# Shaping a minibinder against a fungal DRBM domain

The target is a DRBM domain-containing protein from the fungus Thanatephorus cucumeris, and the sequence used here may represent just one of its domains. The binding site combines an exposed β-strand with a neighbouring strand, nearby loops and part of a helix.

Target sequence: MVYKTTPGVRRKLHNRYLFHSIELTHPLAQFLSSPSMPSPYKFEDPSDKSYSAQLQECSERHKFVLEQRLITRPENGRDVHKFYFIIDGIPYTQHTATSTSTVKEAKNEAAGFIINSGILKKFTG

Starting binder sequence: MSRSLRRLSRLFRRYLNSDDSSRIRREIRRIYRRASPRDRRMFISAMRYIAREEGFPGLTFELFPDQ

The 67-residue binder has three helices and a short strand, which pairs with the target's strand at Gln68 and Leu70. All structures and binding effects described here come from computation, and none from experiment. Each candidate adds substitutions to the incumbent, the best design so far, and is compared with it.

## 1. F61W

The binder's strand residue Phe61 packs against the target's Leu70. Replacing it with tryptophan is predicted to impair binding. Trp61 still meets Leu70 but finds no new partner, so its larger ring may add bulk without improving the fit. The starting design remains the incumbent.

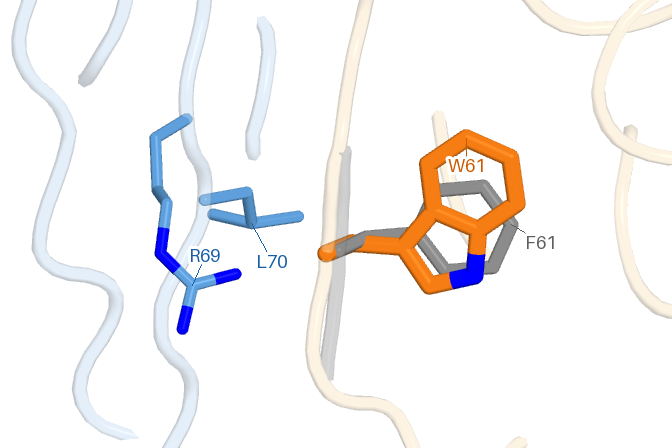
F61W beside target Arg69 and Leu70, with the old side chain in gray, the new one in orange and target residues in blue. Only one of the repeated predictions is pictured each time, with dashes for its possible hydrogen bonds; the discussion ignores those that don't recur across predictions.

## 2. D39Q, F43M and G58N

Asp39 and Phe43, in the binder's third helix, make no steady target contact, while loop residue Gly58 only grazes the target's Glu67 and Gln68.

This candidate is a better predicted binder, and all three substitutions carry forward. Asn58 hydrogen-bonds to the backbone of target Leu66, packs against Glu67 and pairs backbone to backbone with Gln68, although binder Thr60 loses one hydrogen bond to Gln68. Positions 39 and 43 stay out of contact. Extended strand pairing is a plausible explanation, but no substitution is tested alone.

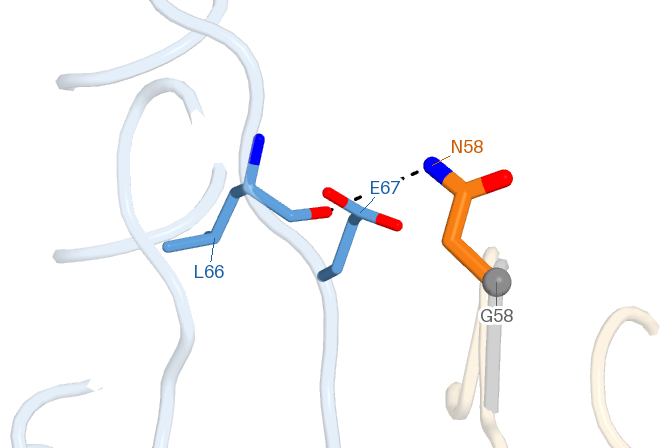
G58N with target Leu66 and Glu67.

## 3. S21Q, S22T and G55L

In the binder's second helix, Ser21 hydrogen-bonds to target Asp79 and His81, and the backbone of Ser22 bonds to Asp79. Loop residue Gly55 makes a backbone hydrogen bond to target Lys107.

Together the substitutions are predicted to impair binding severely, leaving no reliable bound arrangement. Each enlarges a small residue, so crowding or backbone strain could be responsible. The incumbent stays.

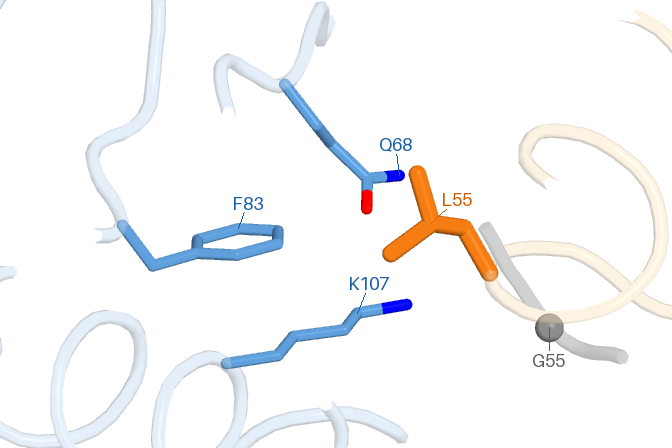
G55L laid onto the earlier design's pose, near target Gln68, Phe83 and Lys107.

## 4. L8V

Leu8, in the binder's first helix, has no lasting contact with the target. Valine leaves predicted binding essentially unchanged and is not adopted. It also stays clear of the target, which probably explains why a smaller hydrophobic side chain matters little here.

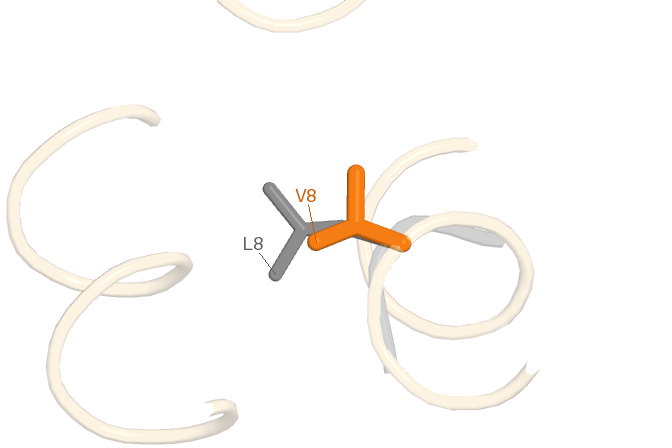
L8V, with no target residue close enough to draw.

## 5. L16M, S22D and F61S

Binder Leu16, in the first helix, rests on target Val103. Ser22 bonds through its backbone to Asp79, and Phe61 covers Leu70.

The result is a far poorer predicted binder that cannot be placed with confidence, and it is dropped. Serine removes a hydrophobic ring, aspartate brings negative charge near Asp79, and methionine reshapes the Val103 contact. Any of these could contribute.

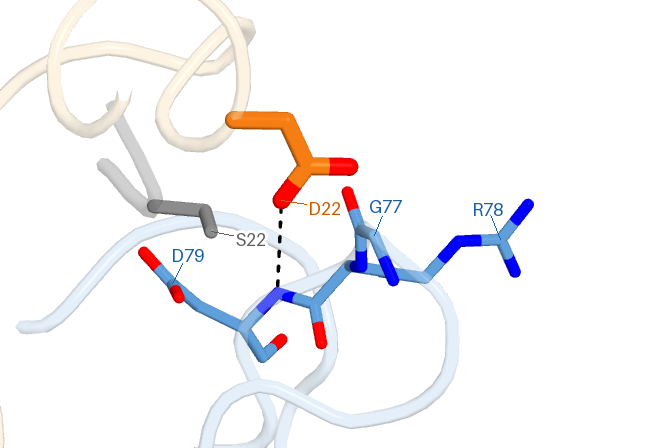
S22D near target Gly77, Arg78 and Asp79.

## 6. Y15K, E62Q and Q67L

The binder's Tyr15, in the first helix, packs against target Leu70, His81 and Val103 and hydrogen-bonds to Thr72. Its Glu62 forms a salt bridge with Arg69 and pairs with the Leu70 backbone, while its Gln67 touches Pro74.

These changes are predicted to impair binding greatly, and no dependable complex emerges. Burying a lysine in place of an aromatic ring is likely costly, as is neutralizing a salt bridge, but the effects cannot be separated. None is kept.

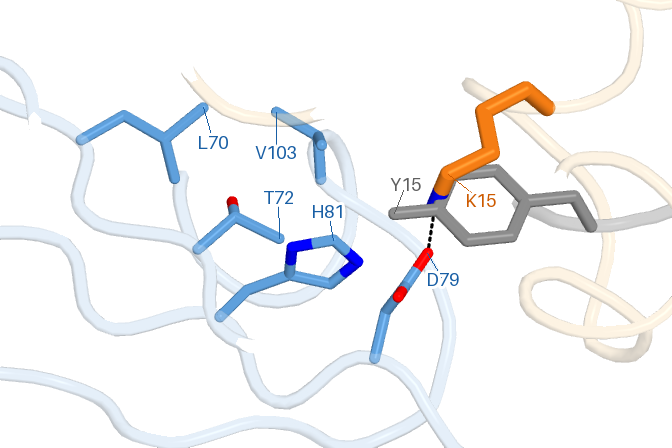
Y15K among target Leu70, Thr72, Asp79, His81 and Val103.

## 7. D19G

Asp19, in the loop between the binder's first two helices, packs against target Ser101 and makes a backbone hydrogen bond to Arg78.

Glycine alone yields a much poorer predicted binder, so aspartate stays. Gly19 merely brushes target Thr100, Ser101 and Thr102. Since even the backbone bond disappears, glycine's flexibility may unsettle the loop, beyond simply removing a side chain.

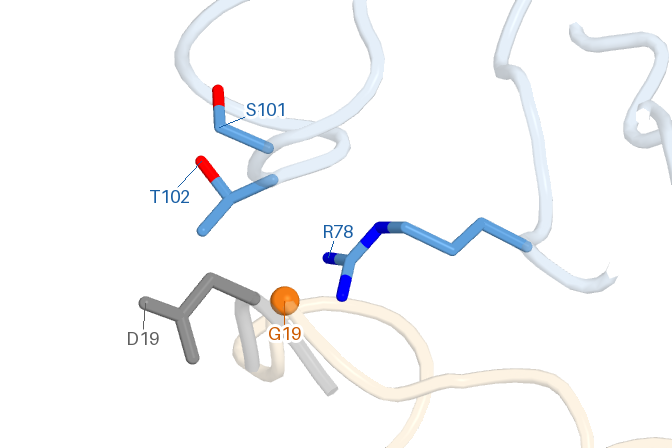
D19G beside target Arg78, Ser101 and Thr102.

## 8. S21H, T60F and P65Y

Binder Ser21 hydrogen-bonds to target Asp79 and His81. Thr60 pairs with the Gln68 and Leu70 backbone and packs on Arg69, and Pro65, in the binder's tail, touches Arg73.

The combination is predicted to impair binding sharply and is set aside. Phe60 and Tyr65 keep their predecessors' contacts, and His21 packs against Asp79 and His81, bonding to His81 and the Ser101 backbone. However, binder Tyr15 loses Leu70 and Val103, and Asp19 loses Arg78. The added bulk may displace contacts more valuable than those it creates.

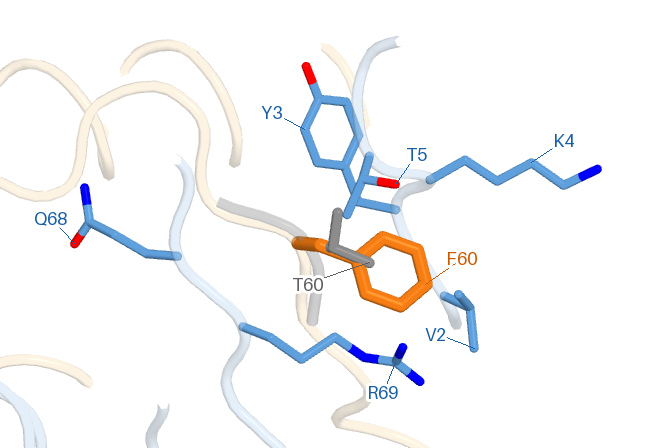
T60F with target Val2, Tyr3, Lys4, Thr5, Gln68 and Arg69.

## 9. S18T

Binder loop residue Ser18 lies at the fringe of target Ser101 and Thr102. With threonine, predicted binding is about the same, and the incumbent holds.

Thr18 is just as peripheral. Elsewhere, binder Glu62 gains backbone pairing with Thr72, while the Ser21 bond to His81 and the binder's Glu54 salt bridge to Lys104 lapse. These shifts may roughly cancel.

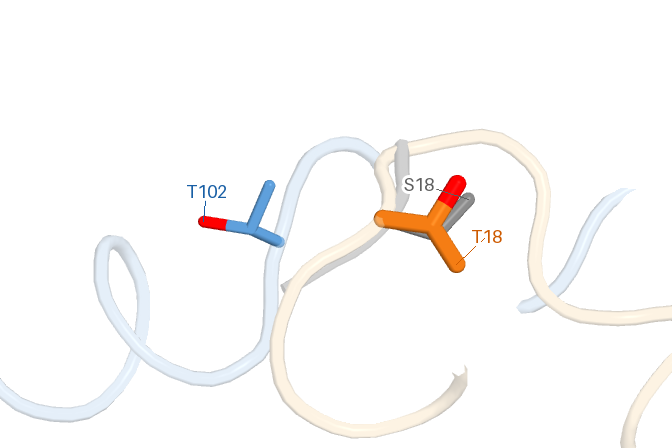
S18T next to target Thr102.

## 10. Y15T, L16I and N58H

Binder Tyr15 and Leu16 share the target's Val103, with Tyr15 also reaching Leu70, Thr72 and His81. Asn58 engages target Leu66 through Gln68.

This candidate is a far poorer predicted binder, with no trustworthy docking position, and is discarded. It removes a large ring, puts two β-branched residues into a helix, where they are generally less favorable, and alters a hydrogen-bonding side chain. The individual costs are unknown.

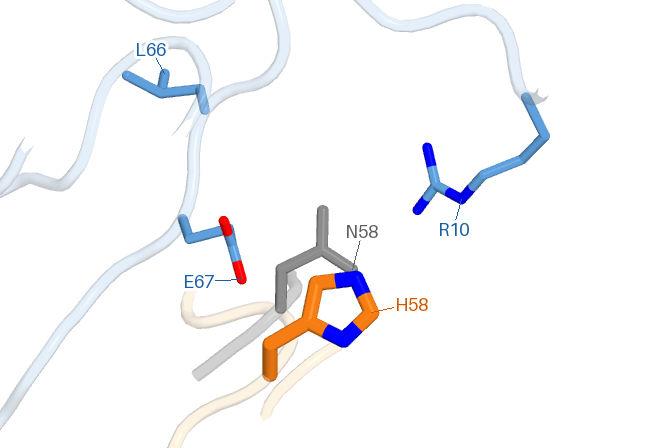
N58H laid onto the earlier design's pose, near target Arg10, Leu66 and Glu67.

## 11. R25F, G55S and F61L

Arg25, in the binder's second helix, forms a salt bridge with target Asp79. Gly55 bonds to Lys107, and Phe61 packs on Leu70.

The trio is predicted to impair binding markedly and goes no further. Ser55 and Leu61 retain their partners, but Phe25 packs on Thr72 and cannot form the salt bridge. The binder shifts, with Asp19 losing Arg78 and Ser101, and Ser21 losing Asp79. Removing the charge may release this end of the interface, though the other substitutions could contribute.

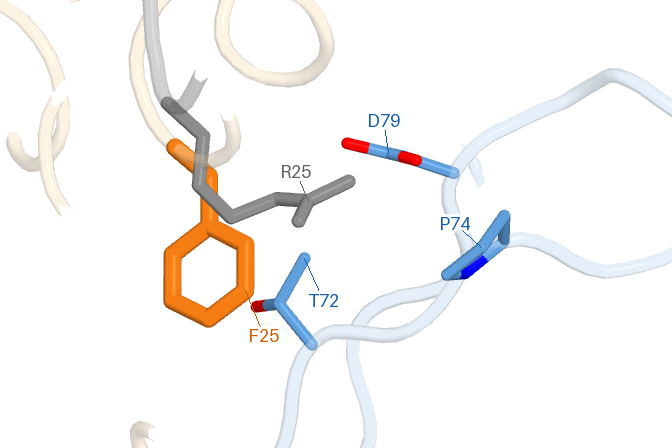
R25F with target Thr72, Pro74 and Asp79.

## 12. R25E

Here the binder's Arg25, the salt-bridge partner of target Asp79, changes on its own. Charge reversal gives a much poorer predicted binder with no credible bound position, so arginine remains.

Glutamate probably turns attraction into repulsion. Along with candidate 11, this suggests that position 25 needs positive charge.

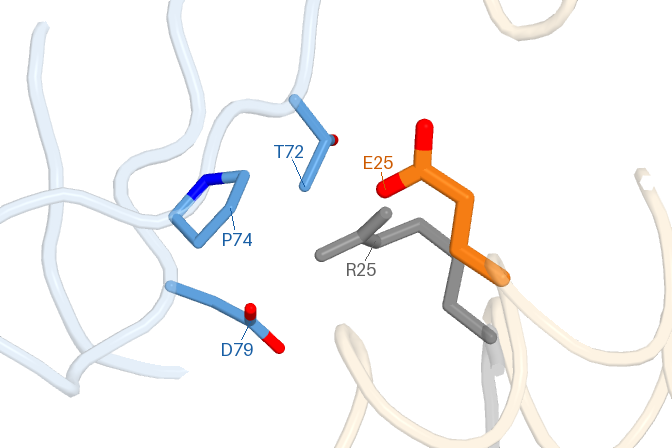
R25E near target Thr72, Pro74 and Asp79.

## 13. L16M

This substitution from candidate 5 now appears alone, replacing the binder leucine that packs on target Val103. It is predicted to impair binding and is not retained.

Met16 only skims Val103 and Lys104, and neighbouring Tyr15 loses Leu70, although Glu62 gains a salt bridge to Arg73. Leucine's compact branch seems to fit better than a flexible chain. The milder loss than in candidate 5 implies that S22D, F61S or both added to that decline.

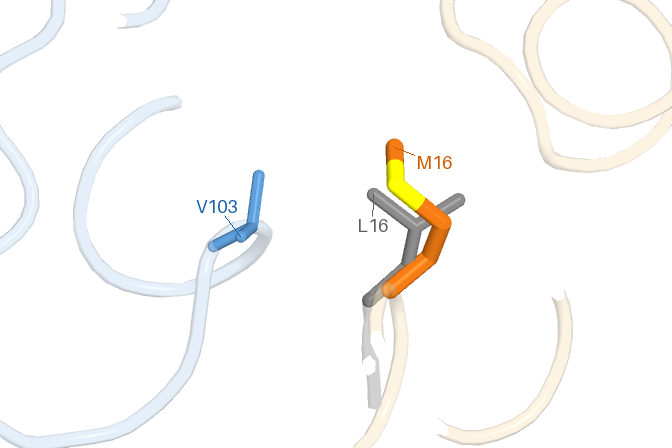
L16M beside target Val103.

## 14. L63I

Leu63, just beyond the binder's strand, makes no consistent target contact. Isoleucine is predicted to improve binding, and this candidate becomes the incumbent.

Ile63 lightly touches target Leu70 and Thr72. Binder Glu62 gains backbone pairing with Thr72, and Arg25 now packs against Asp79. β-branched residues favor extended backbones, so isoleucine may steady the strand's end. The Thr72 pairing also appeared in candidate 9 without a net gain, so it may not be the whole explanation.

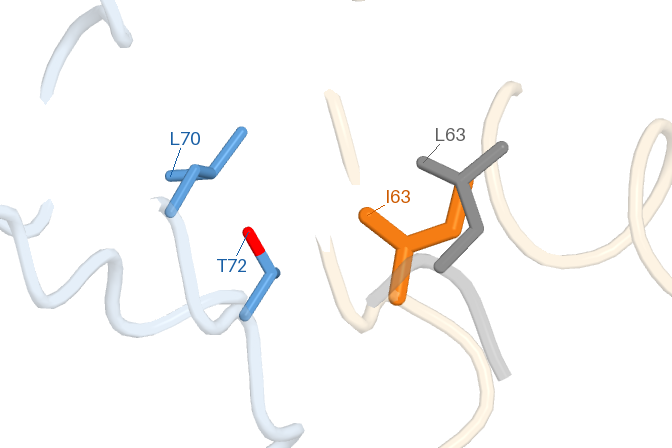
L63I with target Leu70 and Thr72.

## 15. Y15F

Binder Tyr15 packs against target Leu70, His81 and Val103 and hydrogen-bonds to Thr72. Removing its hydroxyl produces a better predicted binder, which takes over as incumbent.

Phe15 keeps the packing and now rests against Thr72 too, while binder Asn17 loses a hydrogen bond to Lys104. The ring appears to be what matters: a partly buried hydroxyl may cost more to strip of water than its hydrogen bond repays.

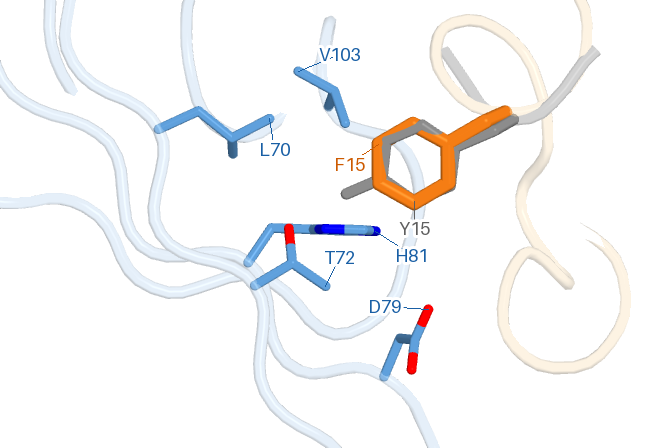
Y15F among target Leu70, Thr72, Asp79, His81 and Val103.

## 16. L16A

The binder's Leu16, still seated on target Val103, is shortened to alanine. This is predicted to impair binding drastically, with no convincing complex, so leucine stays.

Alanine suits helices well, which points to lost packing as the likely cause. With the methionine result, it suggests that both size and shape count here.

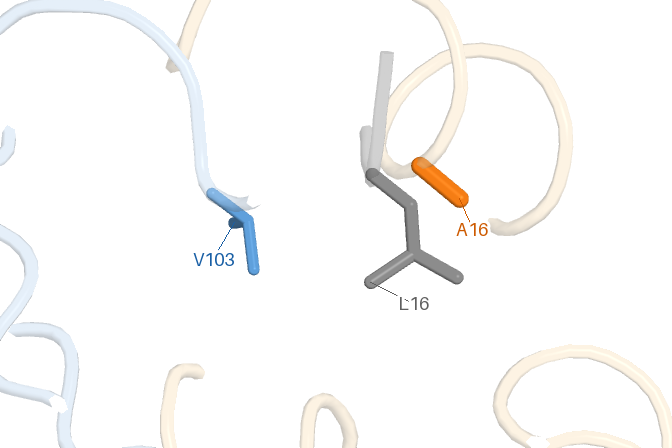
L16A laid onto the earlier design's pose, beside target Val103.

## 17. S22H, F56E and F61L

Binder loop residue Phe56 nestles among target Phe83, Val103, Lys104 and Lys107. Ser22 bonds to Asp79 through its backbone, and Phe61 packs on Leu70.

The candidate is a far poorer predicted binder, leaving the incumbent in place. His22 adds contacts with Gly77 and Asp79, and Leu61 keeps Leu70. Glu56 forms a salt bridge with Lys107 but abandons the ring's other partners. New polar contacts apparently cannot replace that packing, although F56E is not isolated.

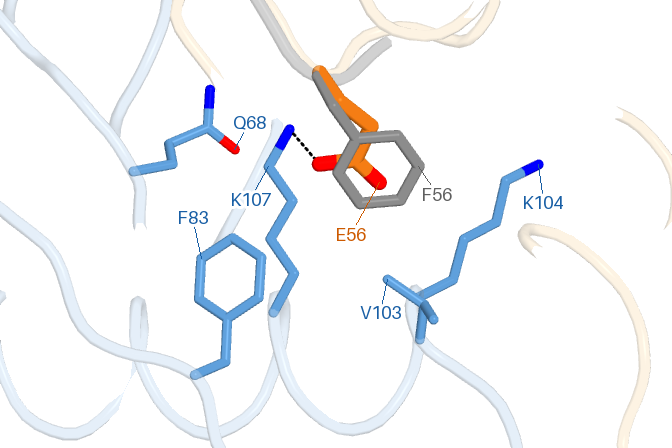
F56E with target Gln68, Phe83, Val103, Lys104 and Lys107.

## 18. F56T, F61L and I63N

In the incumbent, Phe56 lies among target Phe83, Val103, Lys104 and Lys107, Phe61 covers Leu70, and Ile63 packs on Thr72.

These substitutions are predicted to impair binding heavily and are not kept. Thr56 touches Gln68 and Phe83 and hydrogen-bonds to Lys107, but loses Val103 and Lys104. Leu61 retains Leu70, while Asn63 only grazes Arg73 and Glu62's pairing with Thr72 disappears. Weaker packing at both ends of the strand is plausible, though F61L, shared with candidates 11 and 17, may also matter.

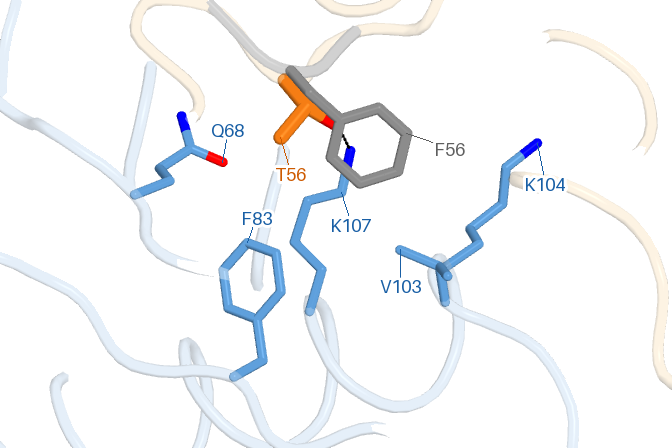
F56T with target Gln68, Phe83, Val103, Lys104 and Lys107.

## What the target wants from a binder

The best design is candidate 15, carrying Y15F, D39Q, F43M, G58N and L63I. It is a far better predicted binder than the starting design, and its interface is modelled with confidence.

Final binder sequence: MSRSLRRLSRLFRRFLNSDDSSRIRREIRRIYRRASPRQRRMMISAMRYIAREEGFPNLTFEIFPDQ

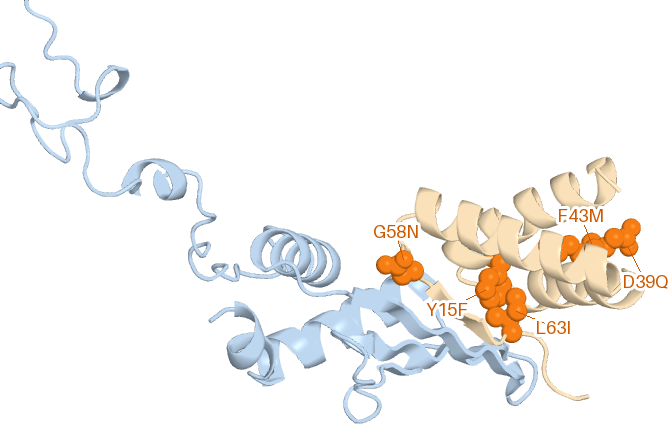
The final complex, with the target in pale blue, the binder in pale orange and side chains that differ from the start as orange spheres.

The predictions favor close hydrophobic packing over the target's Leu70, Phe83 and Val103. On the binder, that means phenylalanine over tyrosine at 15, leucine over methionine or alanine at 16, and phenylalanine over tryptophan at 61. A ring at 56 also looks valuable, though it was replaced only in combinations.

They also favor continuous backbone pairing along target Gln68, Leu70 and Thr72, with β-branched Ile63 at one end and, less certainly, Asn58 at the other. Between them, binder Glu62 complements target Arg69 and Arg73. Target Asp79 is best met by positively charged Arg25, with small Ser21 and Ser22 supplying hydrogen bonds and Asp19 supporting the adjacent loop.

Binder positions 8 and 18 tolerate the conservative changes tried. The predictions argue against negative charge at 25, glycine at 19, and trading hydrophobic packing for extra polar contacts.